Mutating a nanobody against an Asgard ArsR family regulator

The target is an ArsR family transcriptional regulator from the Asgard group: MSETWTAIPLRNLIVSILRKRHGVILNDELNRAVRKEWGKEPSRSEMNAALMQLEINGIVHVSQITKTKRRIEIIKDGLEFLAVDED

The starting nanobody, numbered sequentially along its chain, is: QVQLQESGGGLVQAGGSLRLSCAASGIISSSNSMAWYRQTPGKQRERIAIIFSFDRTYYVDSVKGRFTISRDDAKNTMYLQMNSLIPEDTAVYYCNLREIRGRRITQFWGRGTQVTVSS

Predicted complex (target, then binder):
Amino acid sequence: MSETWTAIPLRNLIVSILRKRHGVILNDELNRAVRKEWGKEPSRSEMNAALMQLEINGIVHVSQITKTKRRIEIIKDGLEFLAVDED
Amino acid sequence: QVQLQESGGGLVQAGGSLRLSCAASGIISSSNSMAWYRQTPGKQRERIAIIFSFDRTYYVDSVKGRFTISRDDAKNTMYLQMNSLIPEDTAVYYCNLREIRGRRITQFWGRGTQVTVSS
């Protein structure tokens, strides 16, 4: 065990934050919200991997607003299925 | 109504290359992703490559480095460049479109195109 294993998985934290933000957030705001909950900012690699898995599974959609800004939004059908089937 | 049509399948010798195309017709939301799946008899359909917005891509390990997914939004066409083909790549290949409207997903499928790799 380690103290890092007591934190919820990053994918689940992202969904939790999105629920609190009415289903939409910008990447910079998401990073800050994750840091607040997790105690440190995730690496770019960790965040990209978590978002990609959520997108592959149809839970979120990621759109590019500018070269540096991305919009992450929840897919309503994905929210309904996430609570039932966690790995 | 979106319709998808695959082309470019066929018979090829091991080590060879094929390029699959998937032409999409109809009005497509800018919020979408496209993917290639393949299926062999008796097995479940496997998603092997996805292309998301801004050309972000994902590949399963068995095709990574050999296959390249791409899309031409002006032509509403997705491609799969398949290089270094092996007999295990023999399958029916399906085009898939995920369209997001109102935070809901709708999926569309092509009829599939056969790829056969002979040794």
């Amino acid at each position: 065990m380690s103290e890092t294993w007591t934190a919820i998985p990053l994918r689940n934290l992202i969904v939790s934050i999105l629920r609190k933000r009415h289903g939409v957030i910008l990447n910079d705001e998401l990073n800050r919200a994750v840091r607040k909950e997790w105690g440190k900012e995730p690496s770019r690699s960790e965040m990209n991997a978590a978002l990609m898995q959520l997108e592959i599974n149809g839970i979120v959609h990621v759109s590019q607003i500018t070269k540096t800004k991305r919009r992450i939004e929840i897919i309503k059908d994905g929210l309904e299925f996430l609570a039932v089937d966690e790995d | 109504q979106v319709q998808l049509q695959e082309s470019g399948g066929g018979l090829v010798q091991a080590g060879g290359s094929l390029r699959l195309s998937c032409a999409a017709s109809g009005i497509i939301s800018s919020s979408n992703s496209m993917a290639w799946y393949r299926q062999t008899p008796g097995k479940q359909r496997e998603r092997i490559a996805i292309i998301f917005s801004f050309d972000r891509t994902y590949y399963v390990d068995s095709v990574k480095g050999r296959f390249t997914i791409s899309r031409d939004d002006a032509k509403n066409t997705m491609y799969l460049q398949m290089n270094s083909l092996i007999p295990e790549d023999t399958a029916v290949y399906y085009c898939n479109l995920r369209e997001i409207r109102g935070r809901r997903i709708t999926q569309f499928w092509g009829r599939g195109t056969q790829v056969t790799v002979s040794s």

Every structure and outcome here is computed, and none is measured.

We begin with the binder's Ser31 to Thr and Tyr58 to Gly. With these mutations, affinity will probably fall sharply. Ser31 normally rests against target His61, and Tyr58 against target Ile56. Glycine removes a whole ring and loosens the backbone, but the variant has no reliable docked position, so we cannot tell which mutation matters.

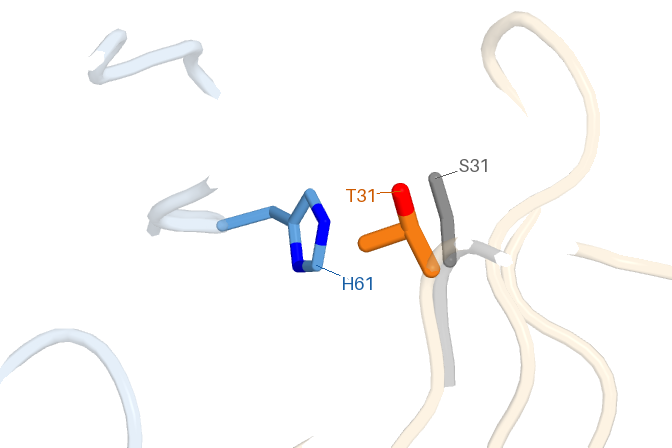
Ser31 to Thr, overlaid on the earlier pose near target His61, with the old side chain gray, the new one orange and target residues blue. The close-ups each come from a single predicted structure, whose polar contacts are dashed; the text counts only contacts that most of the models share.

Phe52 to Lys and Arg103 to Asp, placed in the running best, shift predicted binding very unfavorably. Again the model finds no convincing pose. Lysine puts a charge where phenylalanine covers the target's helix at Met52, Glu55 and Ile56. Aspartate reverses the charge that pairs with target Glu73. Either could be costly.

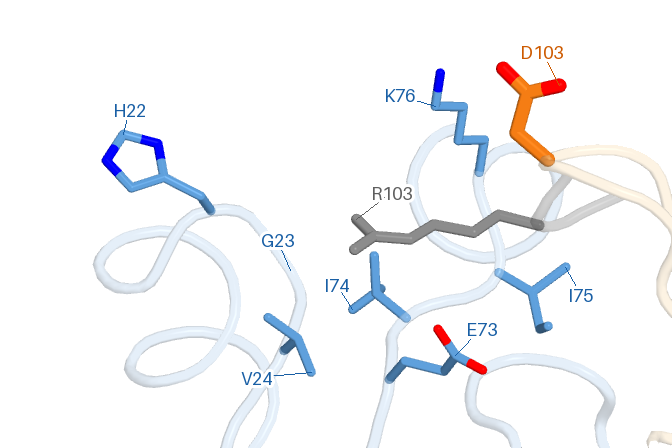
Arg103 to Asp, overlaid on the earlier pose near target His22, Glu73 and Lys76.

For Ser31 to Thr with Arg103 to Tyr, the predicted direction is steeply downward, and the docking is uncertain. Arg103 holds the target through that salt bridge and hydrogen bonds to the backbone of His22 and Lys76. Tyrosine cannot make the salt bridge, though Thr31 has now appeared in two losing designs and may share the blame.

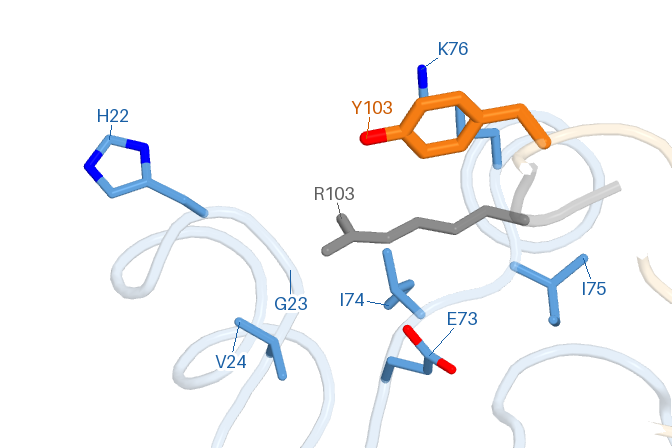
Arg103 to Tyr, overlaid on the earlier pose near target His22, Glu73 and Lys76.

With Ile50 to Phe and Arg104 to Leu in place, the binder is predicted to underperform the running best. Position 50 touches target Ile56 either way. Position 104 trades a salt bridge with target Asp77 for packing against target Lys76, perhaps a poor exchange.

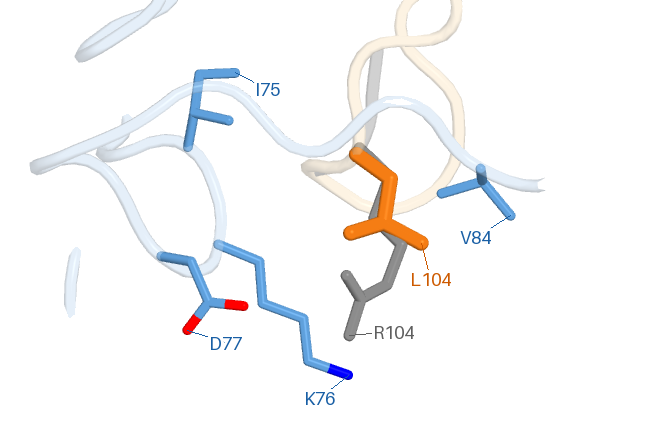
Arg104 to Leu, beside target Lys76 and Asp77.

If we make Ser31 to Ile and Ile100 to Phe, affinity will probably increase. Ile31 only grazes target His61, but Phe100, in CDR3, keeps the contacts with target His61 and Ile75 and reaches Glu73 as well. A broad, flat ring plausibly covers this strand surface better. The binder's Asn32 also gains a hydrogen bond to His61, while a few contacts elsewhere lapse. We carry both mutations forward.

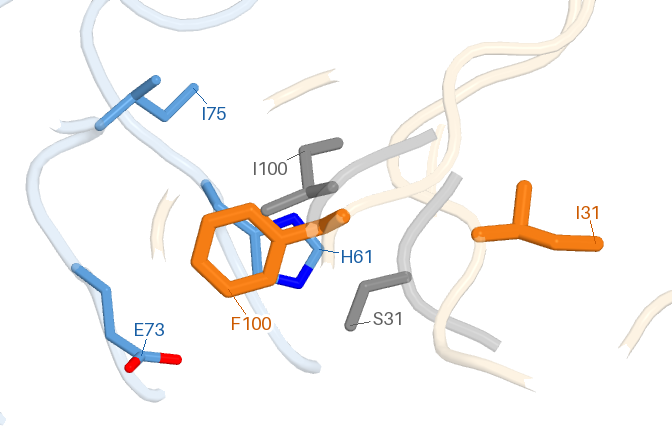
Ile100 to Phe and Ser31 to Ile, with target His61, Glu73 and Ile75.

Adding Asn32 to His and Phe52 to Leu shifts predicted binding favorably. Where asparagine bonds to target His61, histidine packs against it and hydrogen bonds to the target backbone at Glu55 and Val60, tying CDR1 to both helix and strand. Leu52 still covers target Met52 and Glu55 but lets go of Ile56, which the binder's Ile50 picks up again. This becomes the running best.

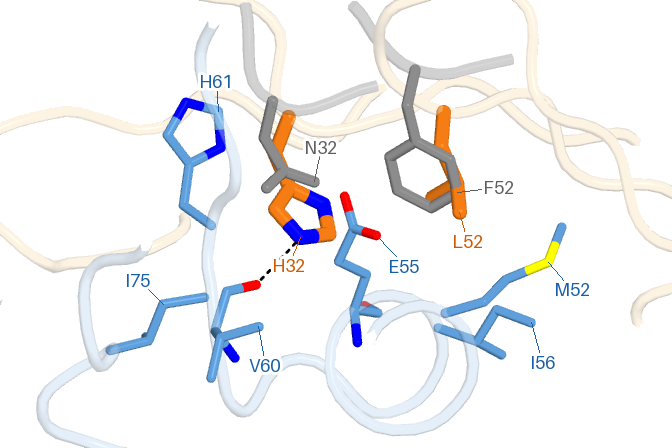
Asn32 to His and Phe52 to Leu, with target Met52, Glu55, Val60 and His61.

Next come Ile28 to Thr and His32 to Lys, and the forecast for binding points far downward. Position 28 has no lasting contact before or after. Lys32 keeps both backbone hydrogen bonds and even adds target Ile75, so the contacts don't explain the loss. Burying a flexible, charged side chain may be the cost.

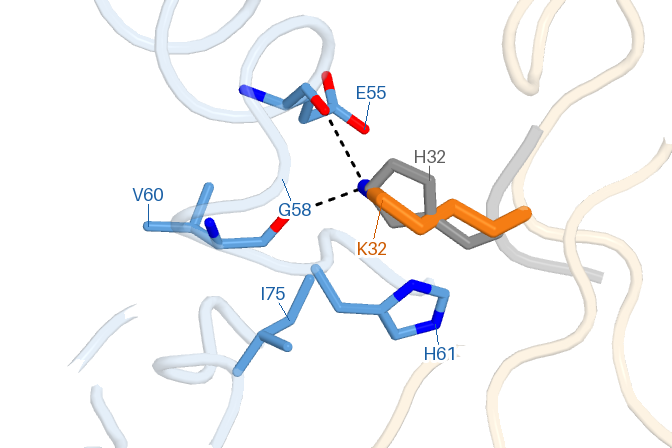
His32 to Lys, with target Glu55, Val60, His61 and Ile75.

Carrying Ser53 to Ala and Phe54 to Tyr, the binder is expected to fall short of the running best. Alanine lacks the hydroxyl that bonds to the backbone of target Val62. Phe54 lies across target Val62, Ser63, Gln64 and Arg70, whereas tyrosine keeps only Ser63. Both mutations seem to loosen the hold of CDR2 on that strand.

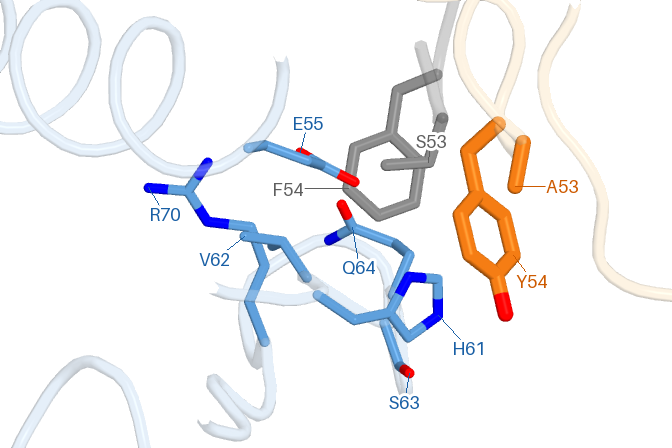
Phe54 to Tyr and Ser53 to Ala, with target Val62, Ser63, Gln64 and Arg70.

With Phe100 to Tyr and Arg103 to Lys, affinity will probably drop a long way. Tyr100 retains only target His61. Lys103 keeps the positive charge, yet loses the salt bridge to target Glu73 and both hydrogen bonds. Charge alone apparently isn't enough, and arginine's reach and forked tip may matter.

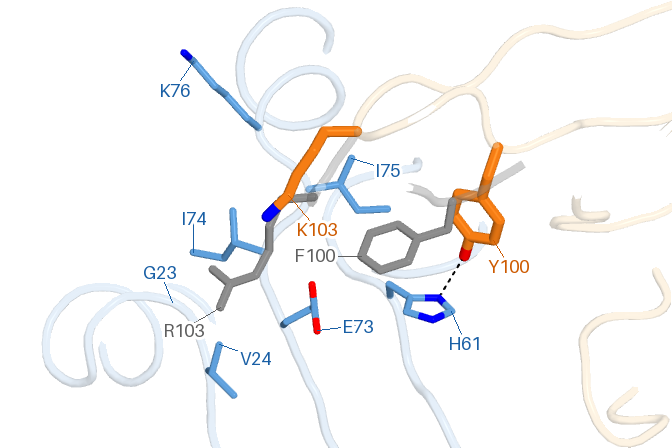
Arg103 to Lys and Phe100 to Tyr, with target His61, Glu73, Ile75 and Lys76.

Phe54 to Leu and Tyr58 to Ser, introduced together, move predicted binding in a favorable direction. Both side chains touch less than before: Leu54 keeps only target Arg70, and Ser58 just brushes target Met52 and Ile56. However, the binder's Leu52 now reaches Ile56, and its Arg56 reaches Met52. Shedding two rings may let CDR2 settle against the helix. We keep this pair in the running best.

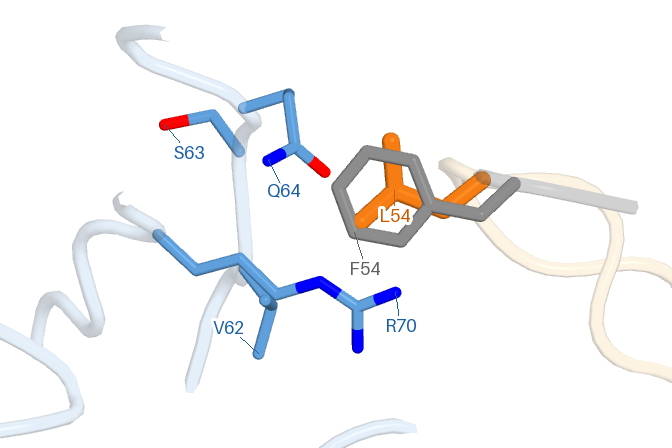
Phe54 to Leu, beside target Val62, Ser63, Gln64 and Arg70.

For Ser53 to Gly with Phe100 to Met, the computed trend is sharply downward. Glycine gives up the hydrogen bond to target Val62, and methionine no longer touches target Glu73. The binder's His32, Leu54 and Arg56 each lose a contact too, suggesting that the disturbance spreads.

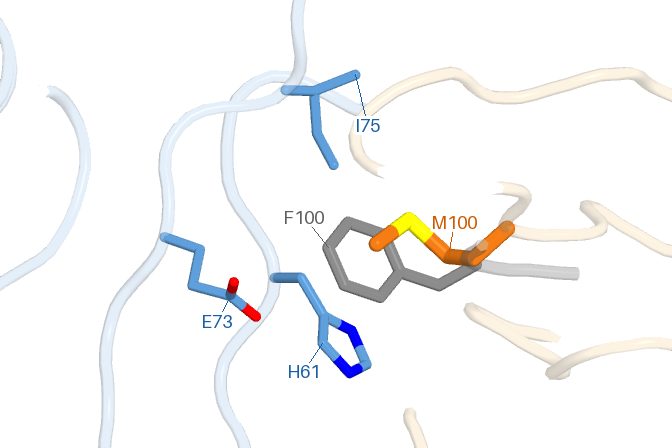
Phe100 to Met, with target His61, Glu73 and Ile75.

With Ser30 to Asp and Phe100 to Glu, the binder is predicted to trail the running best. Position 30 loses only a faint touch on target His61. Glu100 abandons the ring's packing and sets a negative charge beside target Glu73, which looks like the larger problem.

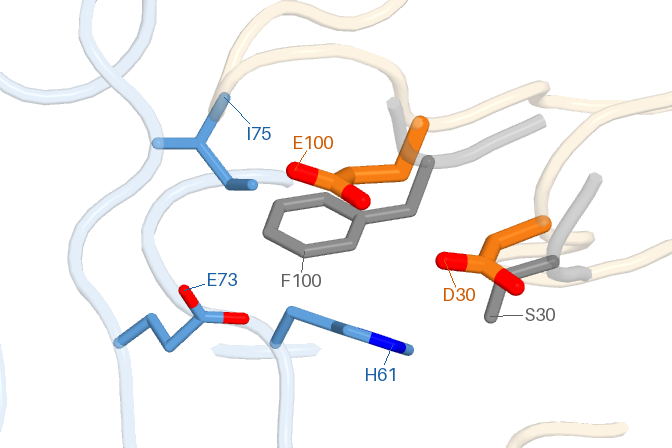
Phe100 to Glu and Ser30 to Asp, with target His61, Glu73 and Ile75.

Should we make Leu54 to Ser and Arg103 to Tyr, affinity will probably plunge. No dependable pose emerges. Serine offers little to replace leucine's packing on target Arg70, and tyrosine again removes the partner of target Glu73, this time without Thr31 present.

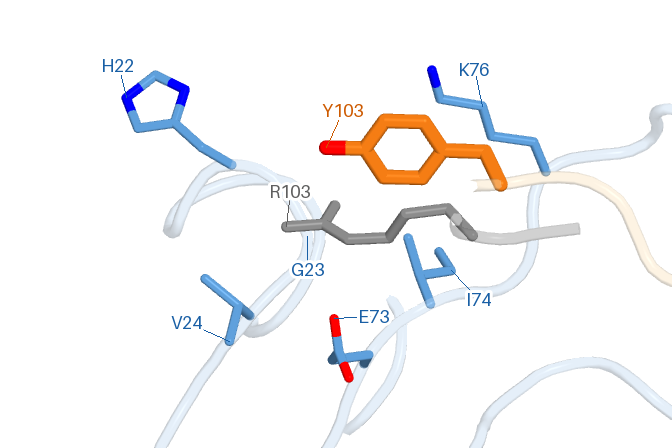
Arg103 to Tyr, overlaid on the earlier pose near target His22, Glu73 and Lys76.

Putting Leu54 to Asn and Arg103 to Val into the running best shifts predicted binding strongly for the worse. This pose is unresolved too. Position 54 again turns polar, and short, uncharged valine cannot span target His22 and Glu73 as arginine does.

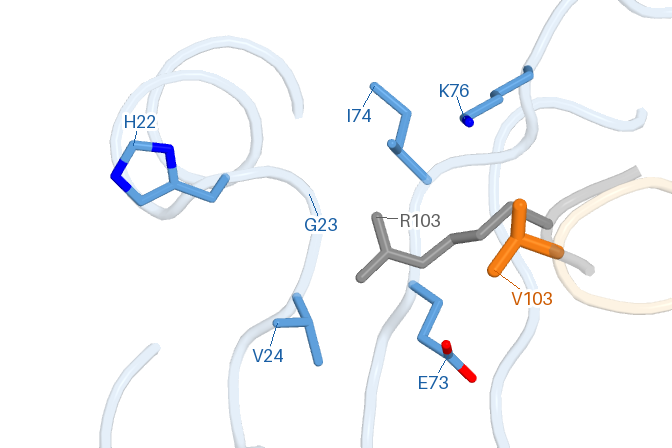
Arg103 to Val, overlaid on the earlier pose near target His22, Glu73 and Lys76.

Now take Ile50 to Met and Arg103 to Gln. The expected direction is downward. Met50 keeps the contact with target Ile56. Gln103 preserves the packing and backbone pairing with target Lys76, but loses His22 and Glu73. That backbone pairing needs no particular side chain, so the missing arginine tip is the likelier cause.

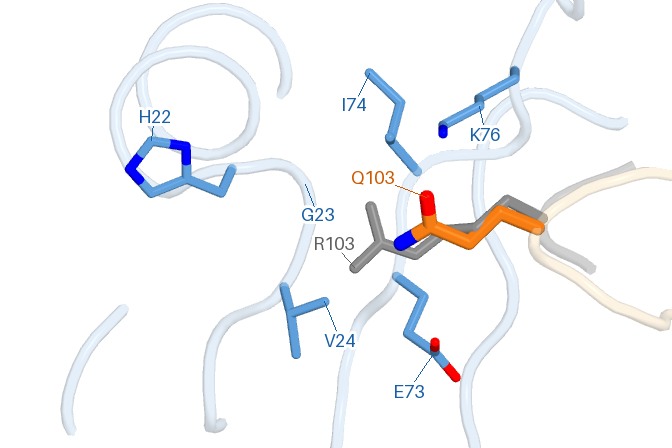
Arg103 to Gln, with target His22, Glu73 and Lys76.

With His32 to Tyr and Phe100 to Leu in place, the binder is predicted to lag far behind the running best. Tyr32 keeps the backbone hydrogen bonds and spreads onto target Gly58 and Ile75, while Leu100 loses Ile75 and Glu73. The larger ring may crowd its neighbor, or leucine may simply cover too little.

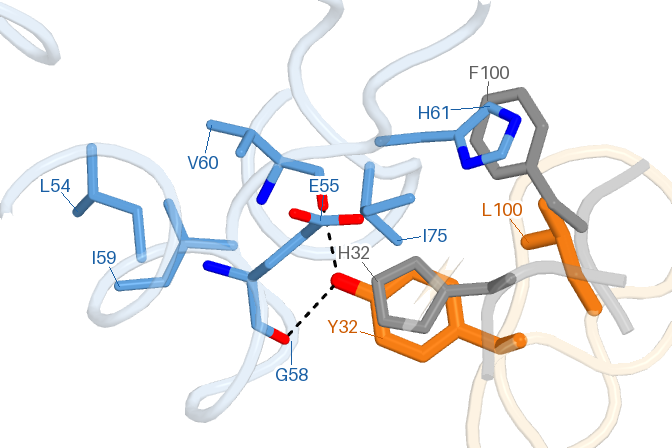
His32 to Tyr and Phe100 to Leu, with target Glu55, Gly58, Val60, His61 and Ile75.

Given Phe100 to Tyr and Arg104 to Lys, affinity will probably stay about where it is. Tyr100 packs on target His61 and Ile75 and hydrogen bonds to Glu73. Lys104 leans on target Lys76, much as Arg104 does by this stage. Tyrosine can evidently be accommodated, which points toward Lys103 as the trouble in their earlier pairing. The running best stays unchanged.

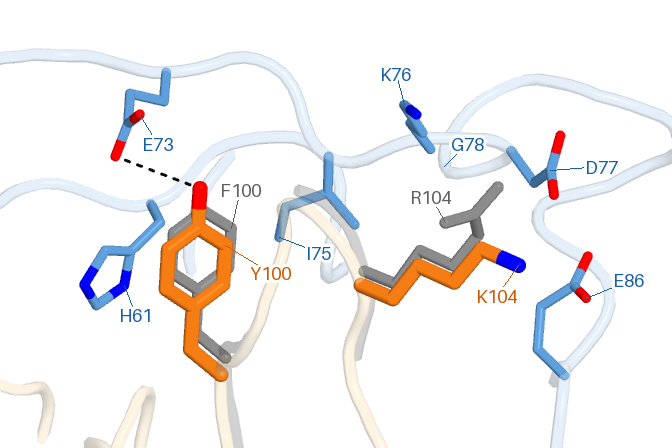
Phe100 to Tyr and Arg104 to Lys, with target His61, Glu73, Ile75 and Lys76.

Phe100 to Met and Arg103 to Ile, placed in the running best, shift predicted binding unfavorably. Met100 touches only target His61. Ile103 holds on to target Lys76 but drops His22 and the salt bridge, so neither position now engages target Glu73.

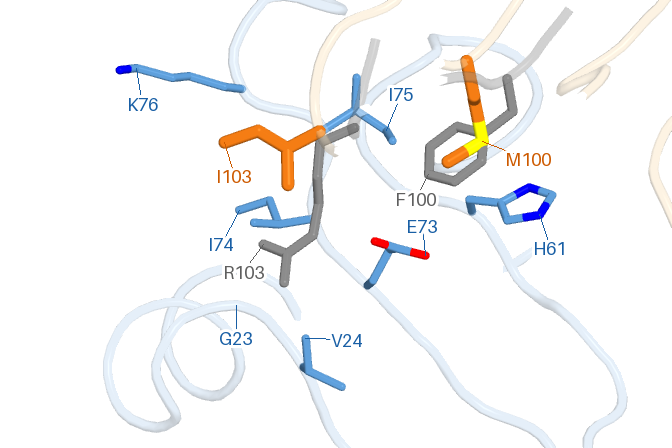
Arg103 to Ile and Phe100 to Met, with target His61, Glu73, Ile75 and Lys76.

The best design overall therefore carries Ser31 to Ile, Asn32 to His, Phe52 to Leu, Phe54 to Leu, Tyr58 to Ser and Ile100 to Phe. It has a confidently modelled interface and is predicted to bind far better than the starting nanobody.

Its sequence is: QVQLQESGGGLVQAGGSLRLSCAASGIISSIHSMAWYRQTPGKQRERIAIILSLDRTSYVDSVKGRFTISRDDAKNTMYLQMNSLIPEDTAVYYCNLREFRGRRITQFWGRGTQVTVSS

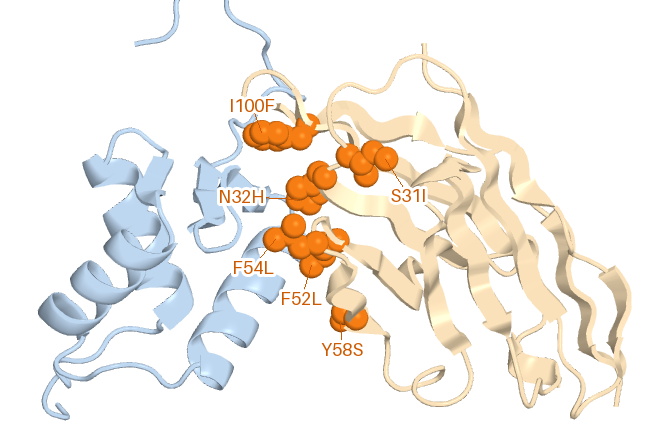
The whole final complex, with the target pale blue, the binder pale orange and the changed side chains as orange spheres.

So what does this target want? Mutations came in pairs, so each preference is an inference. In CDR3, the predictions favor an aromatic ring at position 100, over target His61, Glu73 and Ile75, and arginine at 103, reaching target Glu73 and the His22 backbone. In CDR1, they favor histidine at 32, bonded to the target backbone at Glu55 and Val60.

In CDR2, they favor moderately sized hydrophobic side chains at 50 and 52 against the target's helix, serine at 53 for the backbone of target Val62, leucine at 54 and a small serine at 58. The binder's Arg56, paired with target Glu55, and Arg98, bonded to the backbone of target Ile56, also contribute contacts but were never varied.

The predictions argue against replacing the binder's Arg103, even with lysine, removing the hydroxyl at 53, putting lysine or tyrosine at 32, or bringing a negative charge near target Glu73.